# An Antibody Fv Against a ComEA Family DNA-Binding Protein

The surface covered by this antibody Fv combined a hydrophobic stretch of helix with lysines projecting from the surrounding helices and loops. It belonged to a ComEA family DNA-binding protein from Moraxellaceae. All structures and effects on binding described here were computed, not measured.

Target sequence: MPAQAQVCTPTLTPEQAFLAVTNLTGTNGGSTKSSANDLANLPKVININTASEAELTQLDGIGAKKAQQIILYRQMIAPFATADDLANVKGIGKATVDKNRHRITTQ

Starting Fv: VH: QVQLVQSGAEVKKPGASVKVSCKGSGYTFIFDSIHWVRQAPGQRLEWIGEIDSFDGETKYNQKFKGRVTLTVDISASTAYMELSSLRSEDTAVYYCARDNPELHGPGLIWGQGTLVTVSS VL: DVVMTQSPLSLPVTPGEPASISCRSSQSLLNSDGDTYLNWYLQKPGQSPQLLIYGVSDRASGVPDRFSGSGSGTDFTLKISRVEAEDVGVYYCMQNSLTPTTFGQGTKVEIK

Predicted complex (target, then binder):
Amino acid sequence: MPAQAQVCTPTLTPEQAFLAVTNLTGTNGGSTKSSANDLANLPKVININTASEAELTQLDGIGAKKAQQIILYRQMIAPFATADDLANVKGIGKATVDKNRHRITTQ
Amino acid sequence: QVQLVQSGAEVKKPGASVKVSCKGSGYTFIFDSIHWVRQAPGQRLEWIGEIDSFDGETKYNQKFKGRVTLTVDISASTAYMELSSLRSEDTAVYYCARDNPELHGPGLIWGQGTLVTVSS
Amino acid sequence: DVVMTQSPLSLPVTPGEPASISCRSSQSLLNSDGDTYLNWYLQKPGQSPQLLIYGVSDRASGVPDRFSGSGSGTDFTLKISRVEAEDVGVYYCMQNSLTPTTFGQGTKVEIK
Repeated sequence: MPAQAQVCTPTLTPEQAFLAVTNLTGTNGGSTKSSANDLANLPKVININTASEAELTQLDGIGAKKAQQIILYRQMIAPFATADDLANVKGIGKATVDKNRHRITTQ
Repeated sequence: QVQLVQSGAEVKKPGASVKVSCKGSGYTFIFDSIHWVRQAPGQRLEWIGEIDSFDGETKYNQKFKGRVTLTVDISASTAYMELSSLRSEDTAVYYCARDNPELHGPGLIWGQGTLVTVSS
Repeated sequence: DVVMTQSPLSLPVTPGEPASISCRSSQSLLNSDGDTYLNWYLQKPGQSPQLLIYGVSDRASGVPDRFSGSGSGTDFTLKISRVEAEDVGVYYCMQNSLTPTTFGQGTKVEIK
């Protein structure tokens, strides 16, 4: 992708629009809080195994506490194999996973 | 195997306090909410409160607020419920229960129950 | 507080026949996160409650498929397609969508 100068088209899916405008790489397992710039570039596909707390809170129904629990779970229990595995985190139900499914990746 | 083992039966006089323990095994305790529920003879199950073992946050049924204290000792994998100013209507079986980690969602696994009898 | 009302409170059944238990809440159980935290438990004599159904309709591990849950909003149902002798006990619905968590009165299922 070229620098943060973004291409926006109204016919792209949310995932395609995300890929055109955002940094898709994150660090596995160790990702810390992201910068304010990441918060300004919504929506984007969020890798739940590497995303920072700030990125995770962009997910619908995920506040700071749930984001911290996601990070702790992936570090101490197991990386998430699928988006559905997010429901292993206390306070995250199937509806929350479904709302966010198009914005989540595990790779 | 996930288990919750509670302390033994108690007999108390009105005005006393009781502290029931709930020891967990076979799972990671810090990712858990511990609920406390009681069942008086012939009565429905009644939720007392819950404590989040992650941050110690408590929620209490307002009926018991001021008389109940929930605590957790992470290093011992043990939750405690203390109920003060006991009355005869507090006679019940007291259960602890936690989220079921094998169900990938909110479900409860219950301890065996602790009978507390309050009599003069 | 959300009042949970079960009916019937006593349900004599003939083995092999279907059974149905209703649970009605005084408020919608649809949580702000979009999930409905409505569970069904079976308490056999001398035992603690054991989970049958969570999230309205999901069977707990090891629960036979003759048990099914359904409903939305304020109106929920547990069905047993073919009652067996081991299904006797007291059935409770429980909501954890709103604080405080509350339970129905229980439905005693017993063999005729």

Residues are numbered sequentially along each chain, without an antibody numbering scheme. In the starting model, heavy-chain Phe31 and Phe54 lay along the target helix bearing Leu72, acidic heavy-chain residues faced target Lys65 and Lys90, and light-chain CDR1 met the target between Gly93 and Lys99. This Fv served as the first running best.

## The polar contacts and their neighbours

The first design combined heavy-chain Thr28Ser, Ser33Lys and Asp55Gly with light-chain Tyr37Pro. Against the target, it was predicted to perform far worse than the running best. Heavy-chain Ser33 had hydrogen-bonded to target Lys90, and heavy-chain Asp55 had formed a salt bridge with target Lys65. No reliable pose emerged, but adding a positive charge and removing a negative one beside these lysines was plausibly unfavourable.

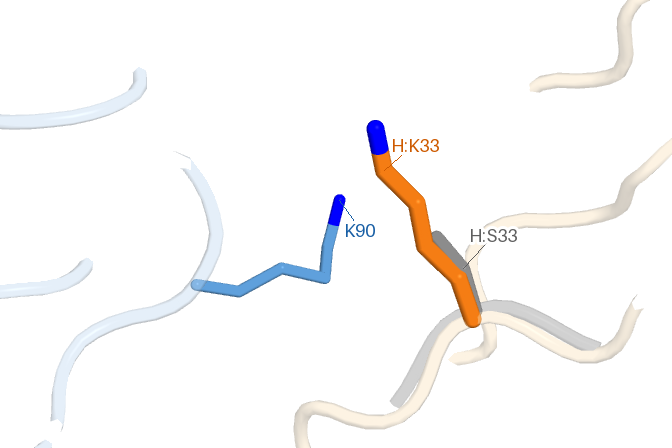
Heavy-chain Ser33Lys is laid onto the earlier pose beside target Lys90, with the old side chain gray, the new one orange and the target blue. Only one of the repeated predictions is pictured each time, with dashes for its possible hydrogen bonds; only those that persist from model to model count as bonds in the text.

Light-chain Asp35Gln, made alone, lowered the predicted affinity relative to the running best. The aspartate had rested against target Gly93 and Ala95, hydrogen-bonding to the Ala95 backbone. Although the variant could not be placed with confidence, the result suggested that a short carboxylate suited this backbone better than a longer, neutral amide.

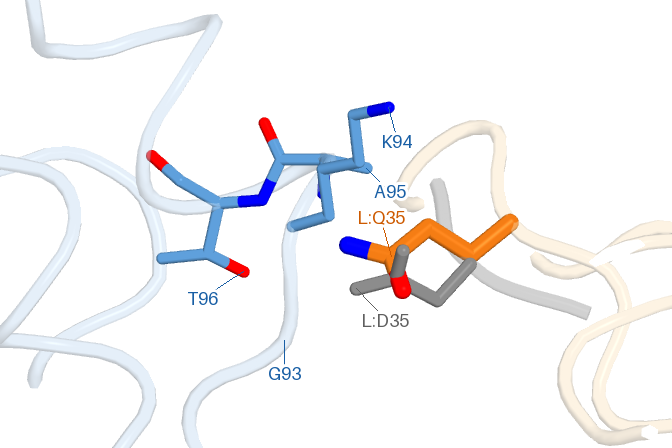
Light-chain Asp35Gln is overlaid on the earlier pose near target Gly93, Lys94, Ala95 and Thr96.

With heavy-chain Asp55Glu and His104Leu, the computed affinity fell. The first mutation lengthened an acid paired with target Lys65, and the second removed a side chain that had hydrogen-bonded to target Asn88. The new pose was uncertain, and either change could have been responsible.

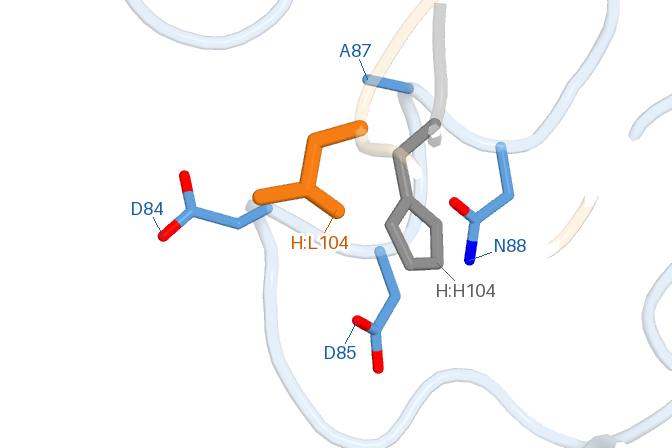
Heavy-chain His104Leu is shown with target Asp84, Asp85, Ala87 and Asn88.

The heavy-chain Asp55Phe design was predicted to perform worse than the running best. It gave no dependable pose, but a phenyl ring could not replace the salt bridge to target Lys65, so the lost charge pairing was a likely cause.

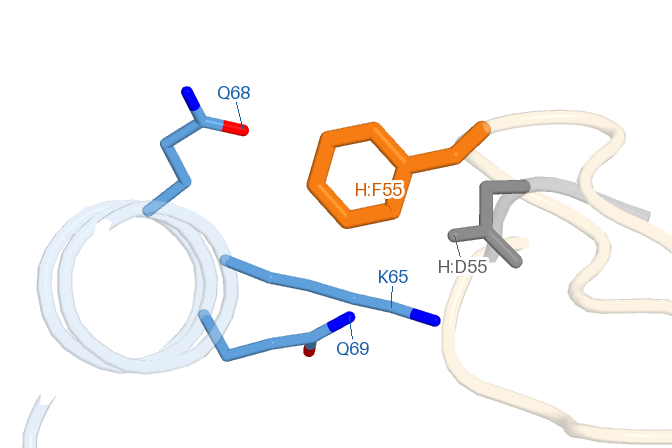
Heavy-chain Asp55Phe is shown with target Lys65, Gln68 and Gln69.

Next came heavy-chain Asp52Tyr and Glu57Gln with light-chain Ser32Asp and Asp33Tyr. Relative to the running best, the modelled affinity was lowered. Both heavy-chain acids had paired with target Lys65, and Asp52 also with target Lys90, while light-chain Asp33 had made a backbone hydrogen bond to target Lys99. Neutralising the lysines' partners may have hurt, though no trustworthy pose was available to show it.

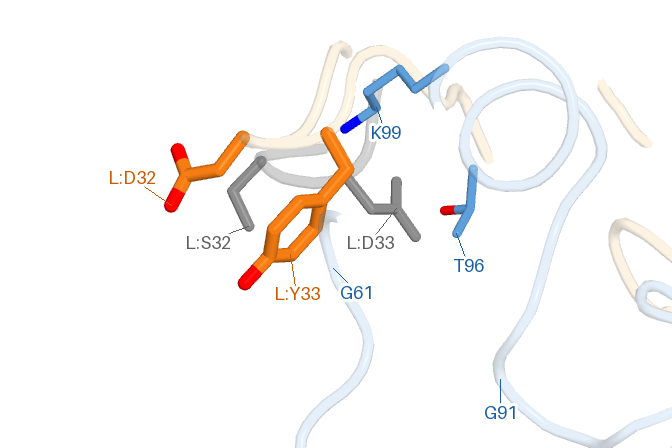
Light-chain Asp33Tyr and Ser32Asp are laid onto the earlier pose near target Gly61, Gly91, Thr96 and Lys99.

## The helix face and its flanking lysine

With heavy-chain Phe54Leu and light-chain Asp35Leu, the expected affinity fell. The phenylalanine had lain against target Lys65, Gln69 and Leu72, and the aspartate had bonded to the backbone of target Ala95. Leucine offered less surface at the first site and no side-chain hydrogen bond at the second, but the new contacts remained unresolved.

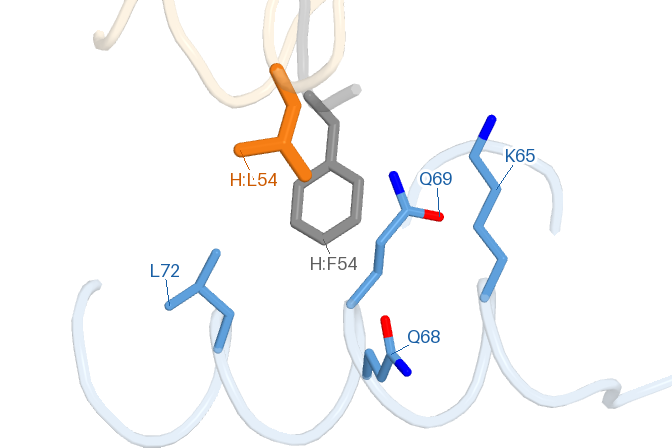
Heavy-chain Phe54Leu is overlaid on the earlier pose beside target Lys65, Gln68, Gln69 and Leu72.

Against the target, the heavy-chain Phe31Leu design was predicted to perform better, and it became the running best. Phenylalanine had covered target Leu72, Tyr73, Met76 and Ile77, and leucine kept all but Met76. Meanwhile, heavy-chain Thr28, Ile30 and Leu103 gained contact with target Met76, Leu72 and Tyr73, respectively. The smaller, still hydrophobic side chain apparently let its neighbours settle onto the helix.

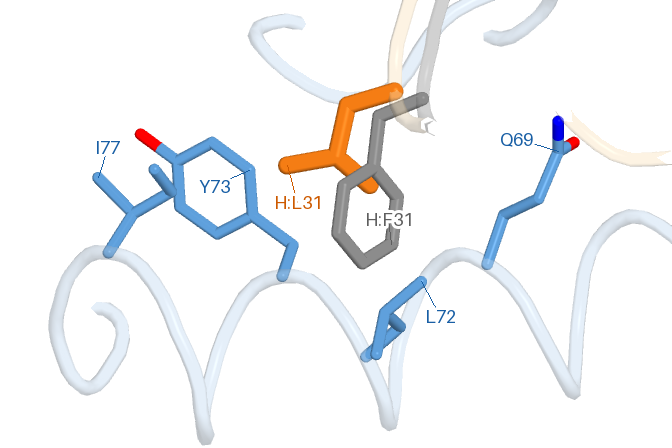
Heavy-chain Phe31Leu appears with target Gln69, Leu72, Tyr73 and Ile77, with the old binder laid onto the new pose.

Heavy-chain Asp52Thr, made on this background, greatly lowered the predicted affinity. The aspartate had formed a salt bridge with target Lys65, whereas threonine made no lasting contact. The pose shifted, so that heavy-chain Phe54 left target Lys65 and Gln69, and heavy-chain Ile30 left target Leu72. Gains elsewhere, including hydrogen bonds from light-chain Asp35 to target Gly93 and Thr96, did not compensate. The salt bridge probably helped hold the nearby packing in register.

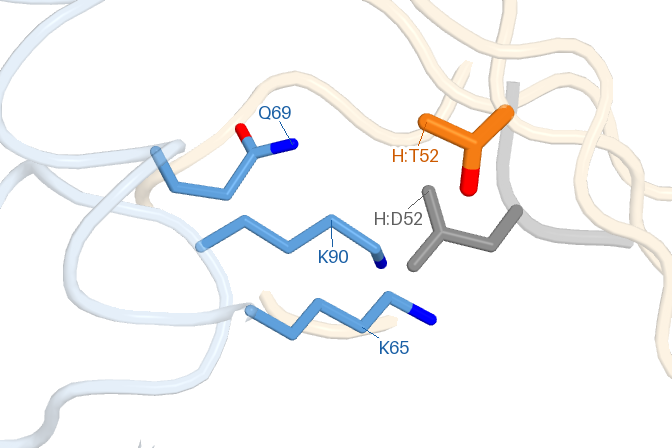
Heavy-chain Asp52Thr is shown with target Lys65, Gln69 and Lys90.

With heavy-chain Phe54Trp and Glu57Arg plus light-chain Tyr37Ser and Asp58Ser, the computed affinity fell steeply. Heavy-chain Glu57 had paired with target Lys65, and light-chain Asp58 with target Lys94. Reversing one charge, deleting the other or enlarging the ring against the helix could each have contributed; no convincing pose distinguished them.

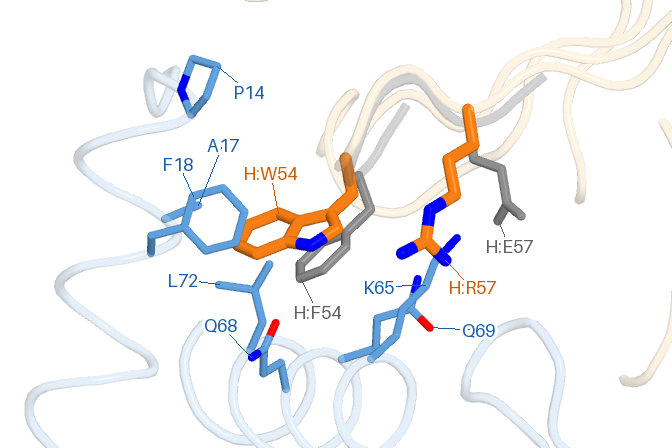
Heavy-chain Phe54Trp and Glu57Arg are laid onto the earlier pose near target residues including Phe18, Lys65, Gln69 and Leu72.

## The acidic residues of both chains

The design pairing heavy-chain Asp55Glu with light-chain Asp33Glu was predicted to perform far worse than the running best. Light-chain Glu33 kept the backbone hydrogen bond to target Lys99 and added a salt bridge to target Lys66. Heavy-chain Glu55, however, only grazed target Lys65, heavy-chain Asp52 lost its own bridge to that lysine, and heavy-chain Thr28 and Ile30 lost their packing on the helix. Around this lysine, side-chain length seemed to matter as well as charge.

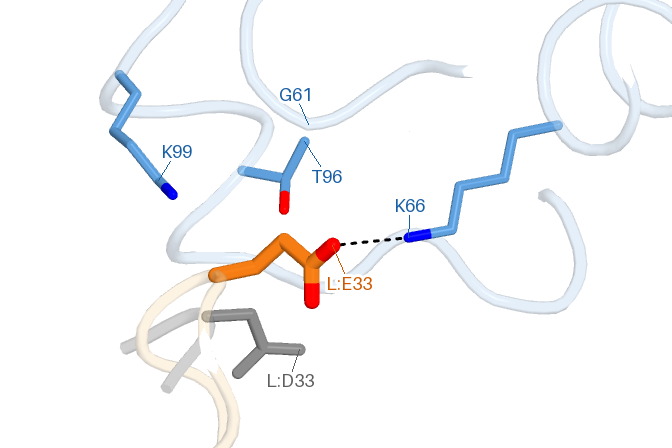
Light-chain Asp33Glu is shown with target Gly61, Lys66, Thr96 and Lys99.

Heavy-chain Glu50Asp and Asp55Arg followed. Relative to the running best, the modelled affinity was sharply lowered. The original acids had paired with target Lys90 and Lys65, respectively. With the pose unsettled, shortened reach at the first site and charge repulsion at the second were plausible explanations.

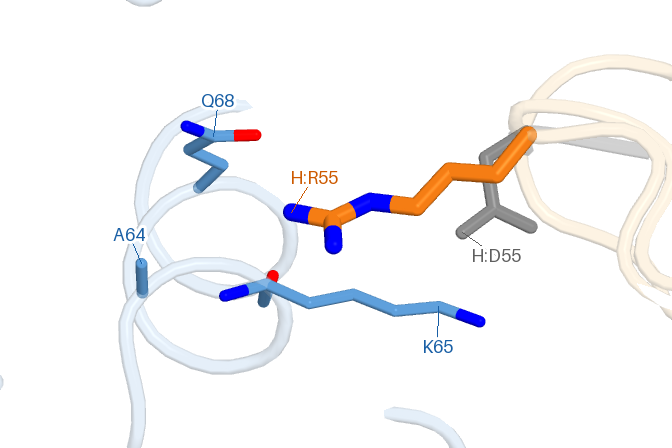
Heavy-chain Asp55Arg is overlaid on the earlier pose beside target Ala64, Lys65 and Gln68.

## The CDR1 loops and adjoining surfaces

With heavy-chain Thr28Ile, Leu31Phe, Glu50Asp and Glu57Tyr, the expected affinity fell far. These mutations altered a contact with target Met76, restored the less favoured ring on the hydrophobic patch, shortened a partner of target Lys90 and removed a partner of target Lys65. No reliable pose resulted, and the loss could not be apportioned.

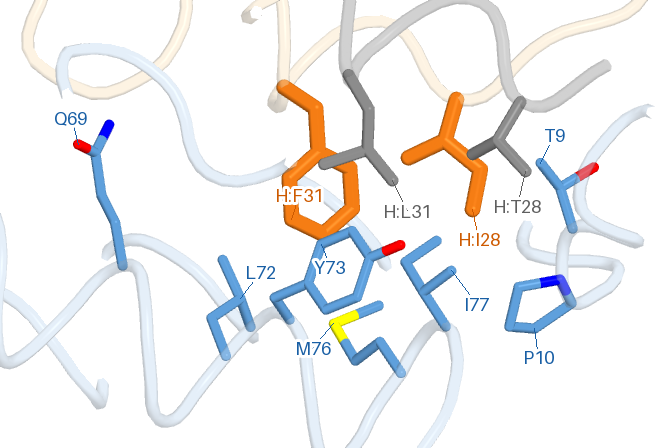
Heavy-chain Leu31Phe and Thr28Ile appear with target residues including Leu72, Tyr73, Met76 and Ile77.

Against the target, the design with heavy-chain Thr28Val and light-chain Asp33Glu was predicted to perform better than the running best, and both mutations were carried forward. Valine kept threonine's contact with target Met76 and extended it to Ile77, consistent with a methyl suiting this nonpolar patch better than a hydroxyl. The glutamate exchanged the backbone bond to target Lys99 for a hydrogen bond to target Thr96, while heavy-chain Ile30 lost contact with target Leu72. Neither mutation could be credited alone, though the result pointed to heavy-chain Asp55Glu as the likelier liability in its earlier pairing with light-chain Asp33Glu.

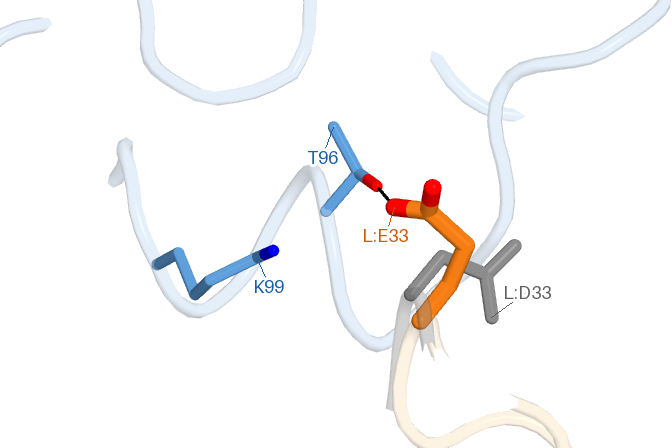
Light-chain Asp33Glu is shown beside target Thr96 and Lys99.

The next design carried heavy-chain Ser33Gly and Phe54Asn, and its predicted affinity was much lower than that of the running best. Serine had touched target Lys90, and phenylalanine had covered target Lys65, Gln69 and Leu72; neither replacement held a steady contact. The pose moved, bringing heavy-chain Asp99 and Pro101 to target Lys90 and taking heavy-chain Val28 off target Ile77. The lost packing presumably outweighed the new contacts.

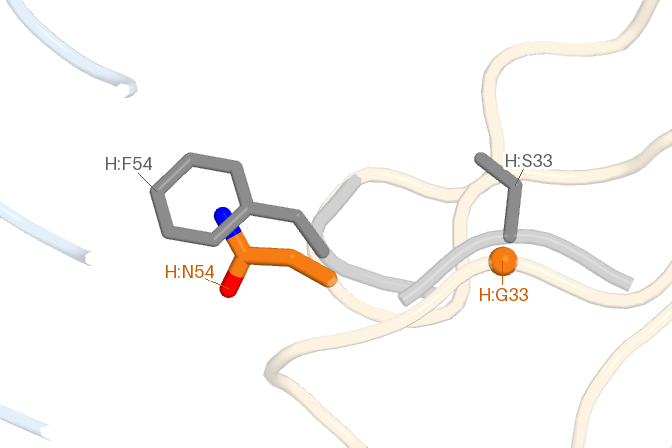
Heavy-chain Phe54Asn and Ser33Gly appear with the old binder laid onto the new pose and no target residue near enough to draw.

With heavy-chain Asp32Tyr, Ser53Pro and Glu102Arg plus light-chain Asn96Ser, the computed affinity rose, and all four mutations were kept. Heavy-chain Glu102 had made no stable contact. In a shifted pose, the arginine formed a salt bridge with target Asp85, hydrogen-bonded to target Asn88 and the Asp84 backbone, and lay against target Ala87 and Asn88. Heavy-chain Pro101 also reached target Asn88, although light-chain Asp58 lost its bridge to target Lys94. The other mutated residues made at most glancing contact, so charge complementarity at the arginine was the likeliest explanation, though it was never tested alone.

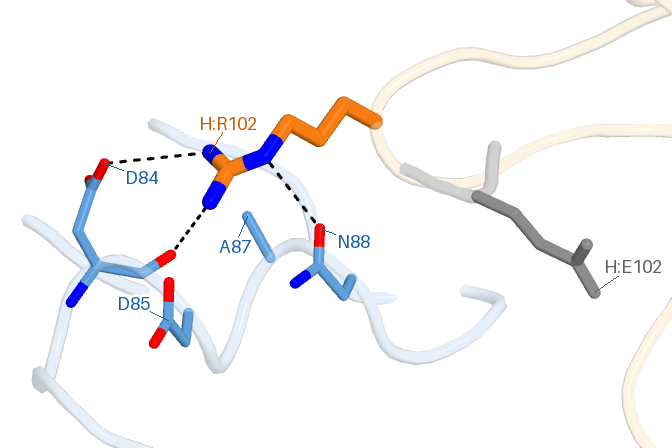
Heavy-chain Glu102Arg appears with target Asp84, Asp85, Ala87 and Asn88, with the old binder laid onto the new pose.

## The interface as a whole

This last design was the best overall and was predicted to bind far better than the starting Fv. It carried heavy-chain Thr28Val, Phe31Leu, Asp32Tyr, Ser53Pro and Glu102Arg, with light-chain Asp33Glu and Asn96Ser.

Final Fv: VH: QVQLVQSGAEVKKPGASVKVSCKGSGYVFILYSIHWVRQAPGQRLEWIGEIDPFDGETKYNQKFKGRVTLTVDISASTAYMELSSLRSEDTAVYYCARDNPRLHGPGLIWGQGTLVTVSS VL: DVVMTQSPLSLPVTPGEPASISCRSSQSLLNSEGDTYLNWYLQKPGQSPQLLIYGVSDRASGVPDRFSGSGSGTDFTLKISRVEAEDVGVYYCMQSSLTPTTFGQGTKVEIK

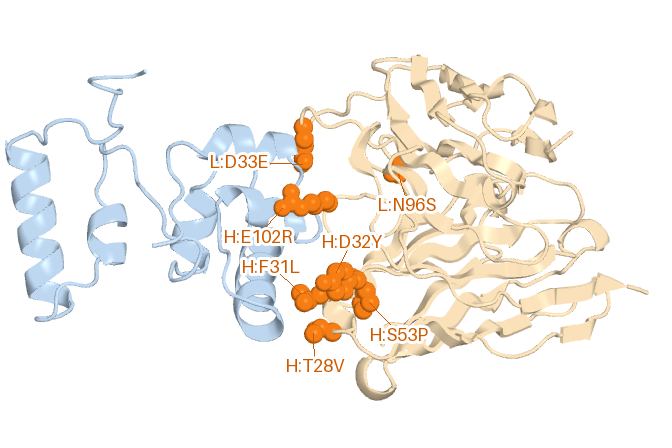
The final complex shows the target in pale blue, the binder in pale orange and the side chains changed from the start as orange spheres.

On the target's hydrophobic patch of Leu72, Tyr73, Met76 and Ile77, the predictions favoured aliphatic side chains, supplied by heavy-chain Val28, Ile30 and Leu31, with the ring of heavy-chain Phe54 alongside. They favoured acids facing the lysines: heavy-chain Asp52, Asp55 and Glu57 surrounded target Lys65, heavy-chain Asp52 also met target Lys90, and light-chain Glu33 finally paired with target Lys66. The short light-chain Asp35 suited the backbone of target Lys94 and Ala95, while the long, basic heavy-chain Arg102 matched target Asp85 and Asn88.

The predictions disfavoured designs that neutralised or reversed the acids around target Lys65, or that replaced light-chain Asp35 or heavy-chain Phe54. Even the charge-preserving heavy-chain mutations Asp55Glu and Glu50Asp appeared only in combinations with lower predicted affinity, suggesting that each acid needed a suitable reach as well as a complementary charge.